The target was a GIY-YIG domain-containing protein from an unclassified Ascovirus, and the sequence used may represent a single domain of it. The site comprised a helical stretch toward the C-terminus, the neighboring loops and a short segment near the N-terminus.

Target sequence: MTKRKYTNSVYTKNIWCLYMIRMPCGSIYTGITSNVDKRFKQHCDGTGAKCLRSKTPLVKVYSSPCVYDHKTVARIEYEIKHRRNKSFKEKLIIDQPADLFGYIYPSLAKEEVEKKLILIKEIEDQSNNNTVSDT

The starting binder was a nanobody (VHH): QVQLVESGGGLVQAGGSLRLSCTASGYISAFQLLAWYRQAPGKERELVAAIISSGSTVYADSVKGRFTISRDNTKNTVSLQMDSLKPEDTAVYYCNAENLFSYDPAARNFWGQGTQVTVSS

Computed backbone of the complex, before any changes:
């Protein structure tokens, strides 16, 4: 009953990123994690993903910033694995986008950014008009 | 985890200038909105300036024409140039970065620890 507030215990630990590994055959493995260095070491040590075992050398060819919640990065992972071809992944690796969500979903990202800008302008206009004496 | 660090605060005479900088431990280009807020003692934190990923800017009326927000994705910085400073600008200034695409509110906004700006008459 008293556990509706989880605001302080898990937030920073749930920040995730997406990464990509190139195998010797040229194939690209896509994964998500909250700690890229630890997860990459597991793959290299053979304790990570089954499909990467014994496929040395592994090369980390992309890592997004760790700025996403798990649900967001899992949505991106699904899009890349099931709806984008190898050519798209190769271009992504070349481009090295810092804003991964905006790279994958440019139209949606543009809409969300414009909505936020409008909201901020409306809030500031009302505040400034109501608080002339503070100047 | 993202860490934001402000610098460039200090004491300045009225009419003077300061330039605040904010650097991120990750890439600032991962964020769709970067902003400077300020909080004077006993007052609520207020927006000073914001810049979105398209380059569009918003300023509080009290600072328009005197302050300029800018960002440099190559240097991984967002800056606030503050000219024609007034005693009323005295506050702690906070850097803010927002990831608009996070479902979790706690993964949406990231804040620096703040830097003090004091403008004497």
């Amino acid at each position: 009953m008293t556990k509706r507030k989880y605001t302080n215990s898990v937030y920073t630990k749930n920040i995730w990123c997406l990464y990509m590994i190139r195998m010797p055959c040229g194939s690209i493995y896509t994964g998500i994690t909250s700690n890229v260095d630890k997860r990459f070491k597991q793959h290299c040590d053979g304790t990570g993903a089954k499909c990467l075992r014994s496929k040395t050398p592994l090369v980390k060819v992309y890592s997004s910033p760790c700025v996403y919640d798990h649900k967001t990065v899992a949505r991106i992972e699904y899009e890349i694995k099931h709806r984008r071809n190898k050519s798209f992944k190769e271009k992504l690796i070349i481009d090295q986008p810092a804003d991964l969500f905006g790279y994958i979903y440019p139209s949606l990202a543009k809409e969300e950014v414009e909505k936020k800008l409008i909201l901020i302008k409306e809030i500031e206009d009302q505040s400034n008009n109501n608080t002339v004496s503070d100047t | 985890q993202v860490q934001l660090v402000e610098s460039g605060g200090g004491l300045v005479q009225a009419g003077g200038s300061l330039r605040l900088s904010c650097t991120a431990s990750g890439y600032i280009s991962a964020f769709q909105l970067l902003a400077w807020y300020r909080q004077a003692p006993g007052k609520e934190r207020e927006l000073v300036a914001a810049i979105i990923s398209s380059g569009s800017t918003v300023y509080a009326d009290s600072v328009k024409g005197r302050f300029t927000i800018s960002r440099d994705n190559t240097k991984n910085t967002v800056s606030l140039q503050m000219d024609s400073l007034k005693p009323e600008d005295t506050a702690v200034y906070y850097c803010n970065a927002e990831n608009l695409f996070s479902y979790d509110p706690a993964a949406r906004n990231f804040w620096g620890q703040g830097t003090q700006v004091t403008v004497s008459s």

All structures here were modeled, and every effect on binding is a computed estimate that has not been tested by experiment. Residues are numbered sequentially along each chain, not by an antibody scheme. Each candidate was made from, and compared with, the best design so far, called the baseline.

The first candidate carried Y27W in CDR1 and was predicted to bind about as tightly as the starting design. The tyrosine had rested against target P65, and the larger tryptophan kept that contact while also reaching target A98. The added nonpolar contact brought no evident benefit, so Y27 stayed.

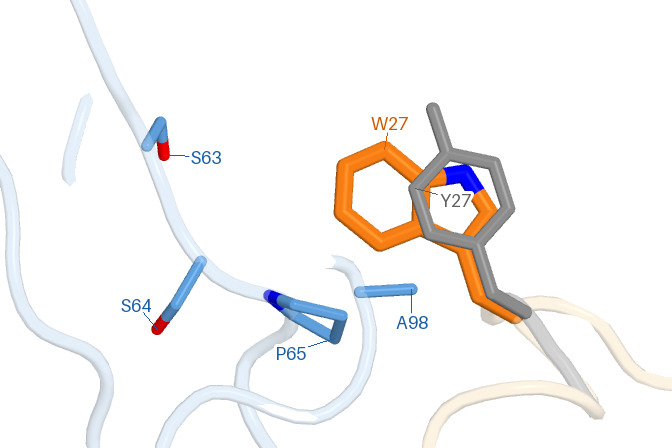
Y27W is shown with the old side chain in gray, the new one in orange, and target S63, S64, P65 and A98 in blue. These views use one predicted model apiece and draw its polar contacts as dashes; only those that persist from model to model count as bonds in the text.

The CDR3 substitutions E98D and D104N together gave weaker predicted binding and were dropped. The shorter D98 still formed a salt bridge with target K116, N104 kept the packing and backbone hydrogen bond to target D69, and binder V58 gained contact with target L117. These contacts did not explain the loss, nor could it be assigned to either substitution alone.

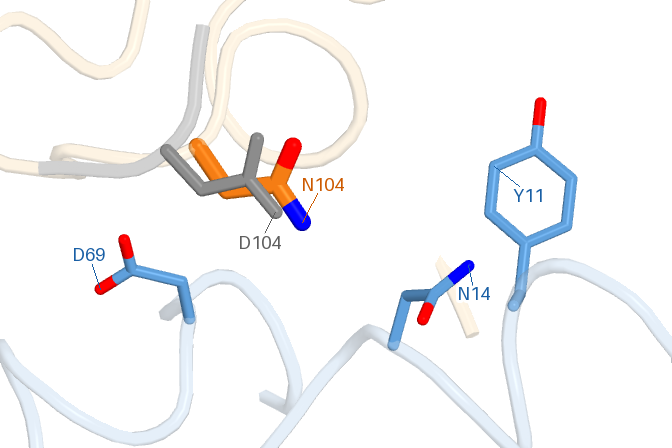
D104N is shown beside target Y11, N14 and D69.

With Y103F in CDR3, predicted binding was essentially unchanged. The ring still lay against target K71 and T72, but without its hydroxyl the hydrogen bond to target R75 disappeared. Backbone hydrogen bonds from this position to target T72 and from binder D104 to target D69 also went. These bonds apparently contributed little on balance, and the baseline was retained.

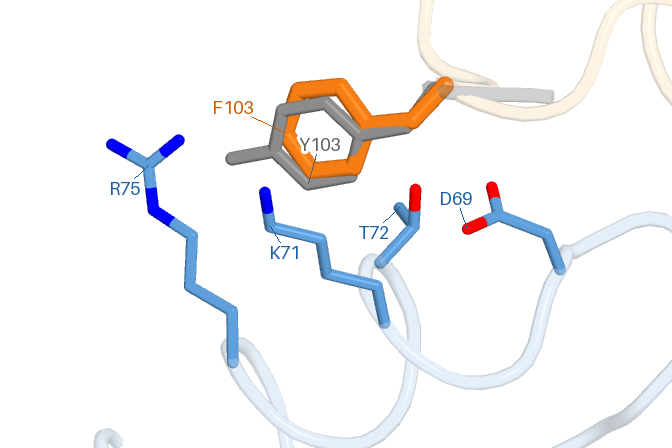
Y103F is shown with target D69, K71, T72 and R75.

A candidate combining F101L and D104N in CDR3 was predicted to bind far more weakly. In the baseline, binder F101 nestled among target F101, A109 and E112, while binder D104 met target D69. The variant could not be placed reliably on the target, so its contacts were unknown. Leucine may have filled the aromatic ring's space poorly, although the accompanying D104N prevented a firm attribution. Neither was kept.

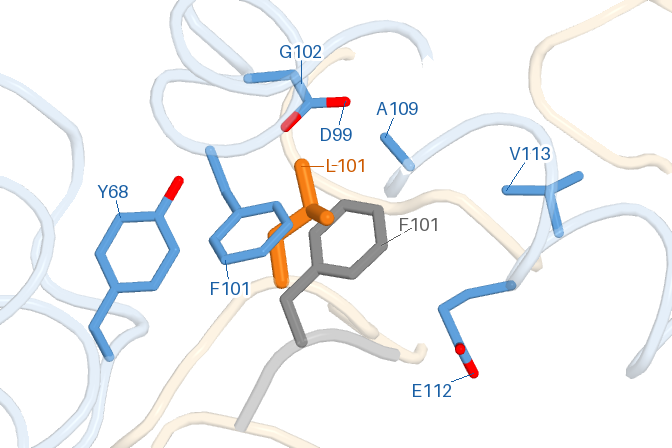
F101L is laid onto the earlier design's pose, near target Y68, F101, A109, E112 and V113.

Pairing Q32H in CDR1 with L100W in CDR3 weakened predicted binding sharply. Binder Q32 had touched target V113, and binder L100 had lain against V113 and K116 on the target helix. No dependable pose emerged for this candidate, which was discarded. A bulky indole might have crowded the helix, but the histidine could also have contributed.

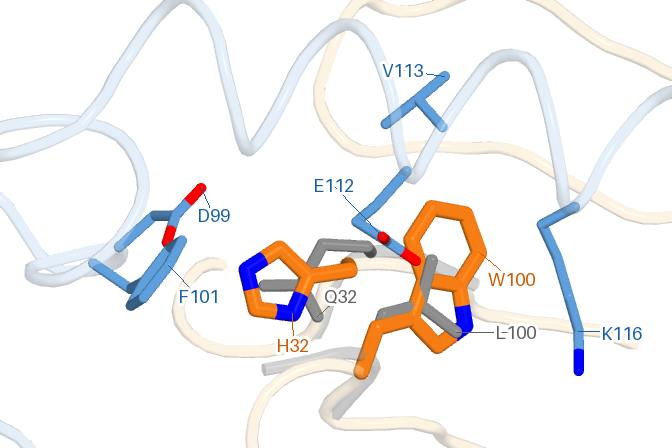
L100W and Q32H are shown with target D99, F101, E112, V113 and K116.

The adjacent CDR3 substitutions F101L and S102K produced a candidate predicted to bind much more weakly, and it too was set aside. Binder S102 had only grazed target V67, Y68, D69 and T72, and the variant's binding geometry remained uncertain. Both candidates containing F101L had now fared badly, suggesting a need for the aromatic ring, though neither tested that substitution alone.

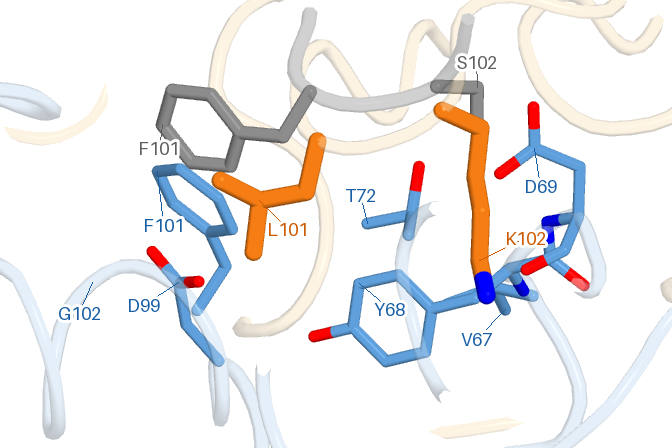
F101L and S102K are laid onto the earlier design's pose, beside target V67, Y68, D69, T72 and F101.

S102V on its own was predicted to make the nanobody bind more tightly. Where serine had merely brushed the target loop, valine packed against target Y68 and D69, and binder S56 gained contact with target L117. A compact, branched side chain probably fitted the loop more closely in this pose. This candidate became the baseline.

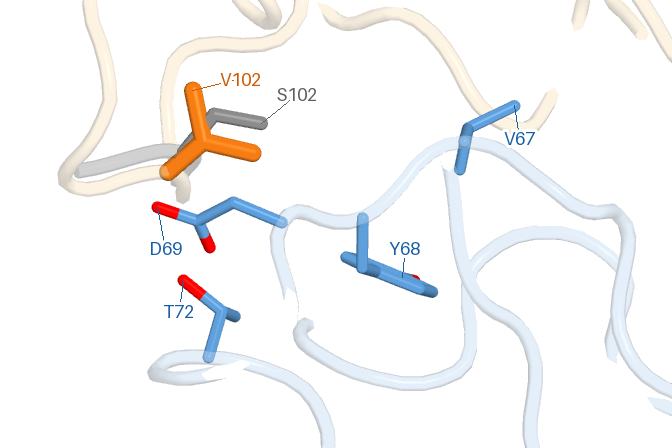
S102V is shown beside target V67, Y68, D69 and T72.

Adding Y103W and F110Y in CDR3 left predicted binding about where it was. W103 preserved the packing against target K71 and T72 but lacked the hydrogen bond to target R75, again suggesting that this bond was dispensable. Binder position 110 stayed at the fringe, near target I15, and binder V102 lost its contact with target D69. Neither substitution was adopted.

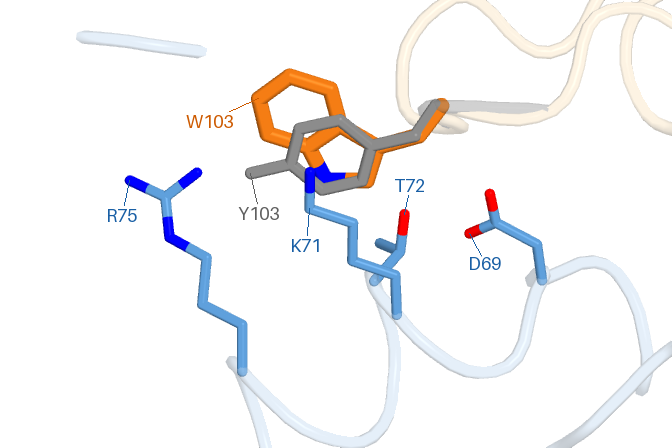
Y103W is shown with target D69, K71, T72 and R75.

The candidate bearing E98D and A106E in CDR3 was predicted to bind far more weakly and was not retained. Binder E98 had formed the salt bridge to target K116, whereas A106 had no consistent partner. Without a trustworthy pose, the cause stayed open. E98D had appeared in both this and an earlier unfavorable pair, hinting that the longer reach of glutamate mattered, but the added charge at 106 might also have been costly.

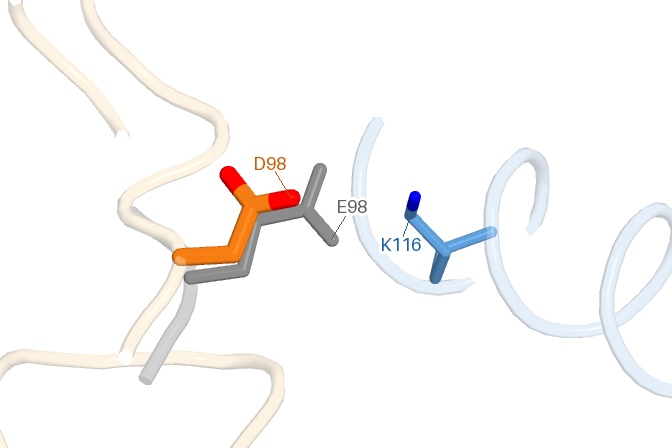
E98D is shown with target K116.

Y27W was then tried in the S102V background, again with no appreciable change in predicted binding. This time tyrosine contacted both target P65 and A98, while tryptophan touched only P65. Contact with A98 thus came and went without evident consequence, and Y27 remained.

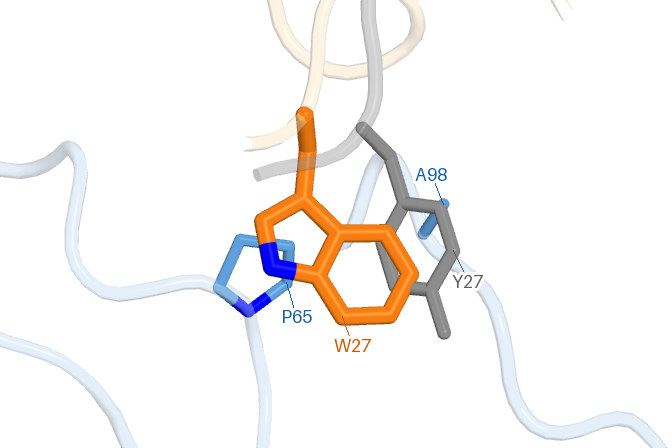
Y27W is shown next to target P65 and A98.

A30F in CDR1 and D104H in CDR3 gave a candidate predicted to bind more tightly. F30 kept alanine's contacts with target P65 and V67 and extended to target Y6 and A98. Position 104 left target D69, and the histidine settled against target Y11 and I15.

The whole pose shifted as well. Binder Q32 gained a hydrogen bond to target D99 and framework L47 met target I120, although framework E46 approached the similarly charged target E124. Binder Y27, F31 and S56 lost packing contacts. Greater nonpolar burial and the removal of an acid from beside target D69 were both plausible benefits, but their shares could not be separated. Both substitutions entered the baseline.

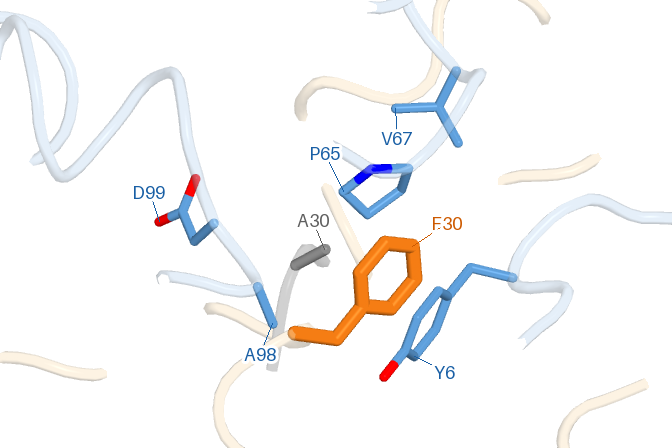
A30F is shown with target Y6, P65, V67, A98 and D99.

With V102S and Y103I in CDR3, the nanobody was predicted to bind more tightly still. In the shifted pose, binder Y103 had packed against target I15, Y68 and D69 and made a backbone-to-backbone hydrogen bond with target V67. Isoleucine preserved all of these, and the restored S102 touched target V67 as valine had. Binder F30 lost contact with target A98, and binder A107 with target Y11.

The contacts offered no clear reason for the gain. Perhaps the β-branched isoleucine favored an extended backbone suited to pairing with the target loop. Both substitutions were carried forward, so the valine that had helped in the earlier pose proved unnecessary in this setting.

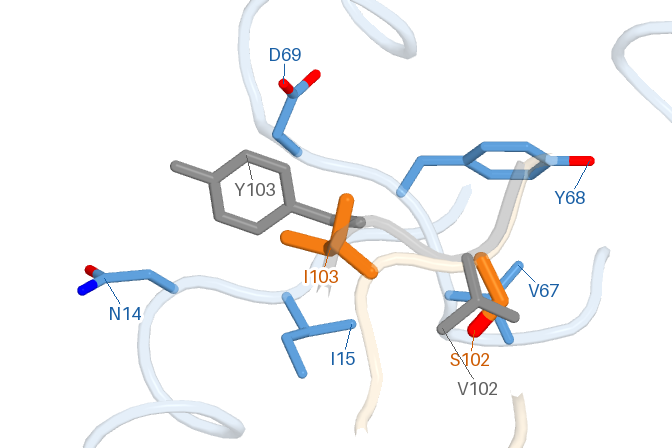
Y103I and V102S are shown with target N14, I15, V67, Y68 and D69.

Introducing L33K in CDR1 with P105N in CDR3 made predicted binding far weaker. Binder L33 had lain against target K116 and I120. Lysine still reached I120 but placed a positive charge near K116, probably causing repulsion. Meanwhile, N105 lost the contact that proline had made with target Y11, and framework L47 lost its packing against target I120 and its backbone hydrogen bond to target E124. New contacts elsewhere did not compensate, and the baseline stood.

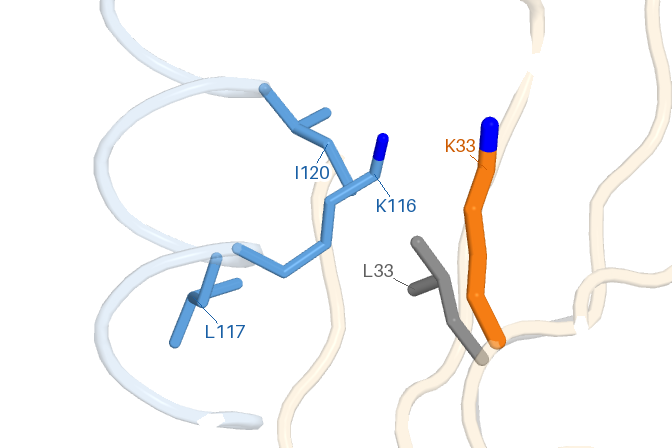
L33K is shown beside target K116, L117 and I120.

At the same positions, L33P with P105S was also predicted to bind far more weakly. P33 still touched target K116 and I120, but S105 had no stable partner. The pose moved, separating binder F30 from target P65 and breaking the hydrogen bond between binder Q32 and target D99. Charge repulsion could not explain both this result and the preceding one. Their shared loss of P105, which probably stiffened CDR3, or of leucine's fit at 33 offered a broader explanation. The pair was rejected.

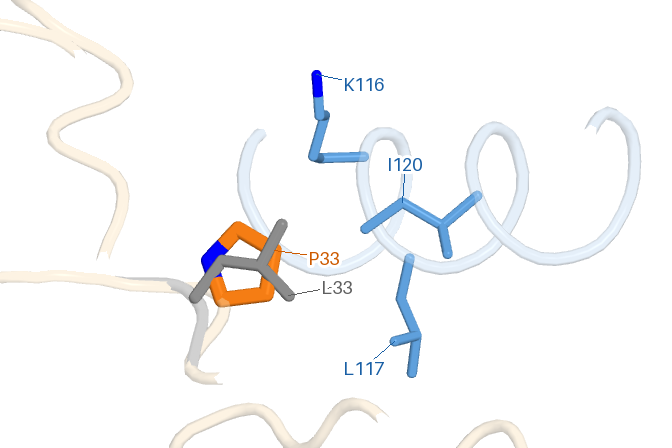
L33P is shown beside target K116, L117 and I120.

The candidate with Q32H in CDR1 and L100M in CDR3 was predicted to bind more weakly. H32 maintained the hydrogen bond to target D99, and M100 touched target E112 in addition to V113 and K116. However, binder L33 lost contact with target K116, and binder F101 with target V113. The replacements may have disturbed their neighbors' fit against the helix, and Q32 and L100 were kept.

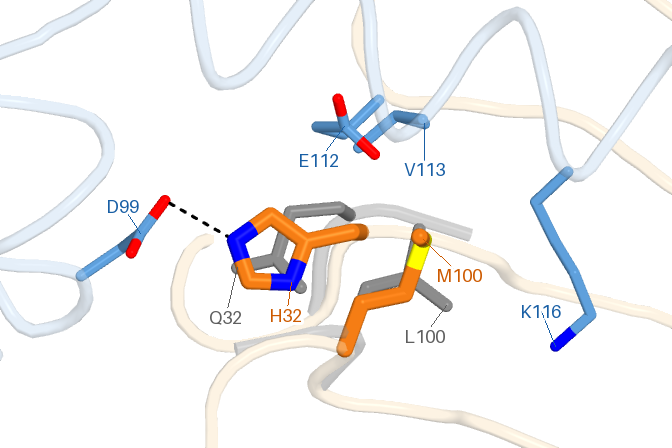
L100M and Q32H are shown with target D99, E112, V113 and K116.

V58I in CDR2 was predicted to bind about as tightly as the baseline. Isoleucine added target I120 to valine's contacts with target L117 and K121, and binder S54 reached target K110. More contact again did not mean a better design, so V58 stayed.

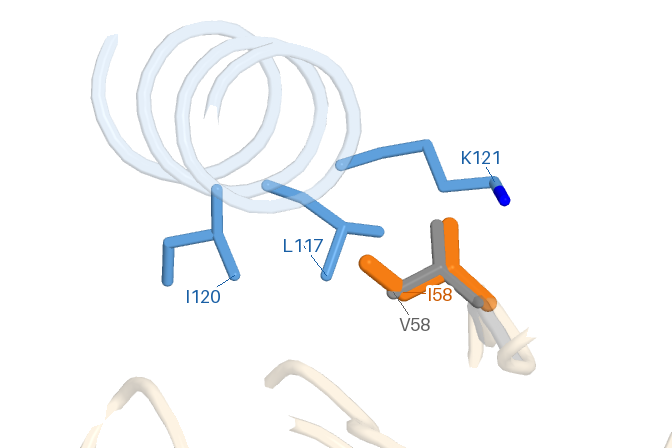
V58I is shown with target L117, I120 and K121.

S102G in CDR3 led to much weaker predicted binding. Serine's packing against target V67 disappeared, and the glycine backbone instead formed a hydrogen bond with the backbone of target D69. Binder I103 lost its backbone pairing with target V67, and framework L47 its hydrogen bond to target E124. The flexibility of glycine probably let the loop adopt a less favorable alignment, and the substitution was discarded.

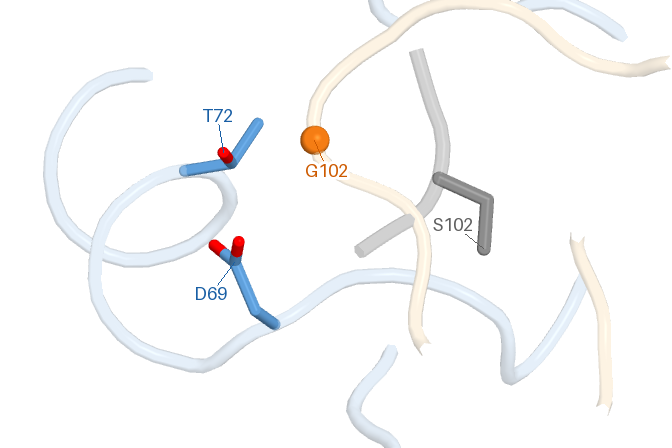
S102G is shown near target D69 and T72, with the old binder laid onto the new pose.

The best design overall was therefore the candidate obtained with V102S and Y103I. Because position 102 had returned to serine, it differed from the start only by A30F, Y103I and D104H. It was predicted to bind far more tightly than the starting nanobody, and its interface was modeled with confidence.

Final sequence: QVQLVESGGGLVQAGGSLRLSCTASGYISFFQLLAWYRQAPGKERELVAAIISSGSTVYADSVKGRFTISRDNTKNTVSLQMDSLKPEDTAVYYCNAENLFSIHPAARNFWGQGTQVTVSS

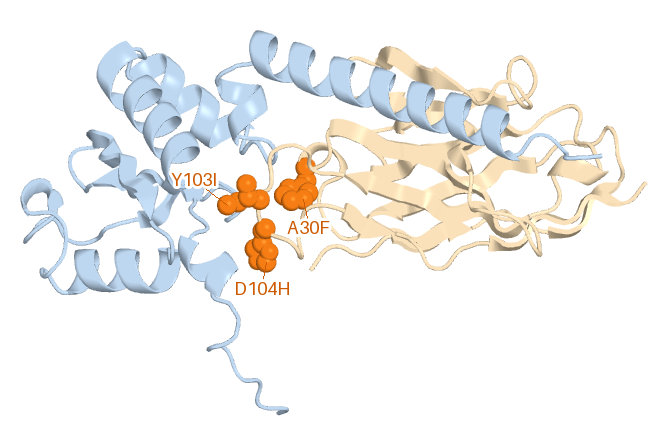
The final complex is shown with the target in pale blue, the binder in pale orange and the side chains that differ from the start as orange spheres.

Taken together, the predictions favored a binder that covered both the target's helix and its adjoining loops. Along the helix, nonpolar binder residues L33, L47, I52, V58, L100 and F101 covered a surface including target A109, V113, K116, L117 and I120, with the aromatic binder F101 also meeting target F101. Polar partners accompanied this packing: binder E98 with target K116, binder D61 with target K121, and binder Q32 with target D99.

On the loop side, the favored combination was an aromatic residue at binder position 30 against target P65 and V67, isoleucine at 103 with its backbone paired to target V67, and histidine and proline at 104 and 105 against target I15 and Y11. Binder position 102 suited a small side chain, serine or valine depending on the setting, but not glycine. The predictions also argued against shortening E98, removing the ring at 101, replacing Q32 and L100, or replacing L33 and P105, although each of these warnings rested on paired substitutions. Extra bulk at binder positions 27 and 58 offered no predicted advantage.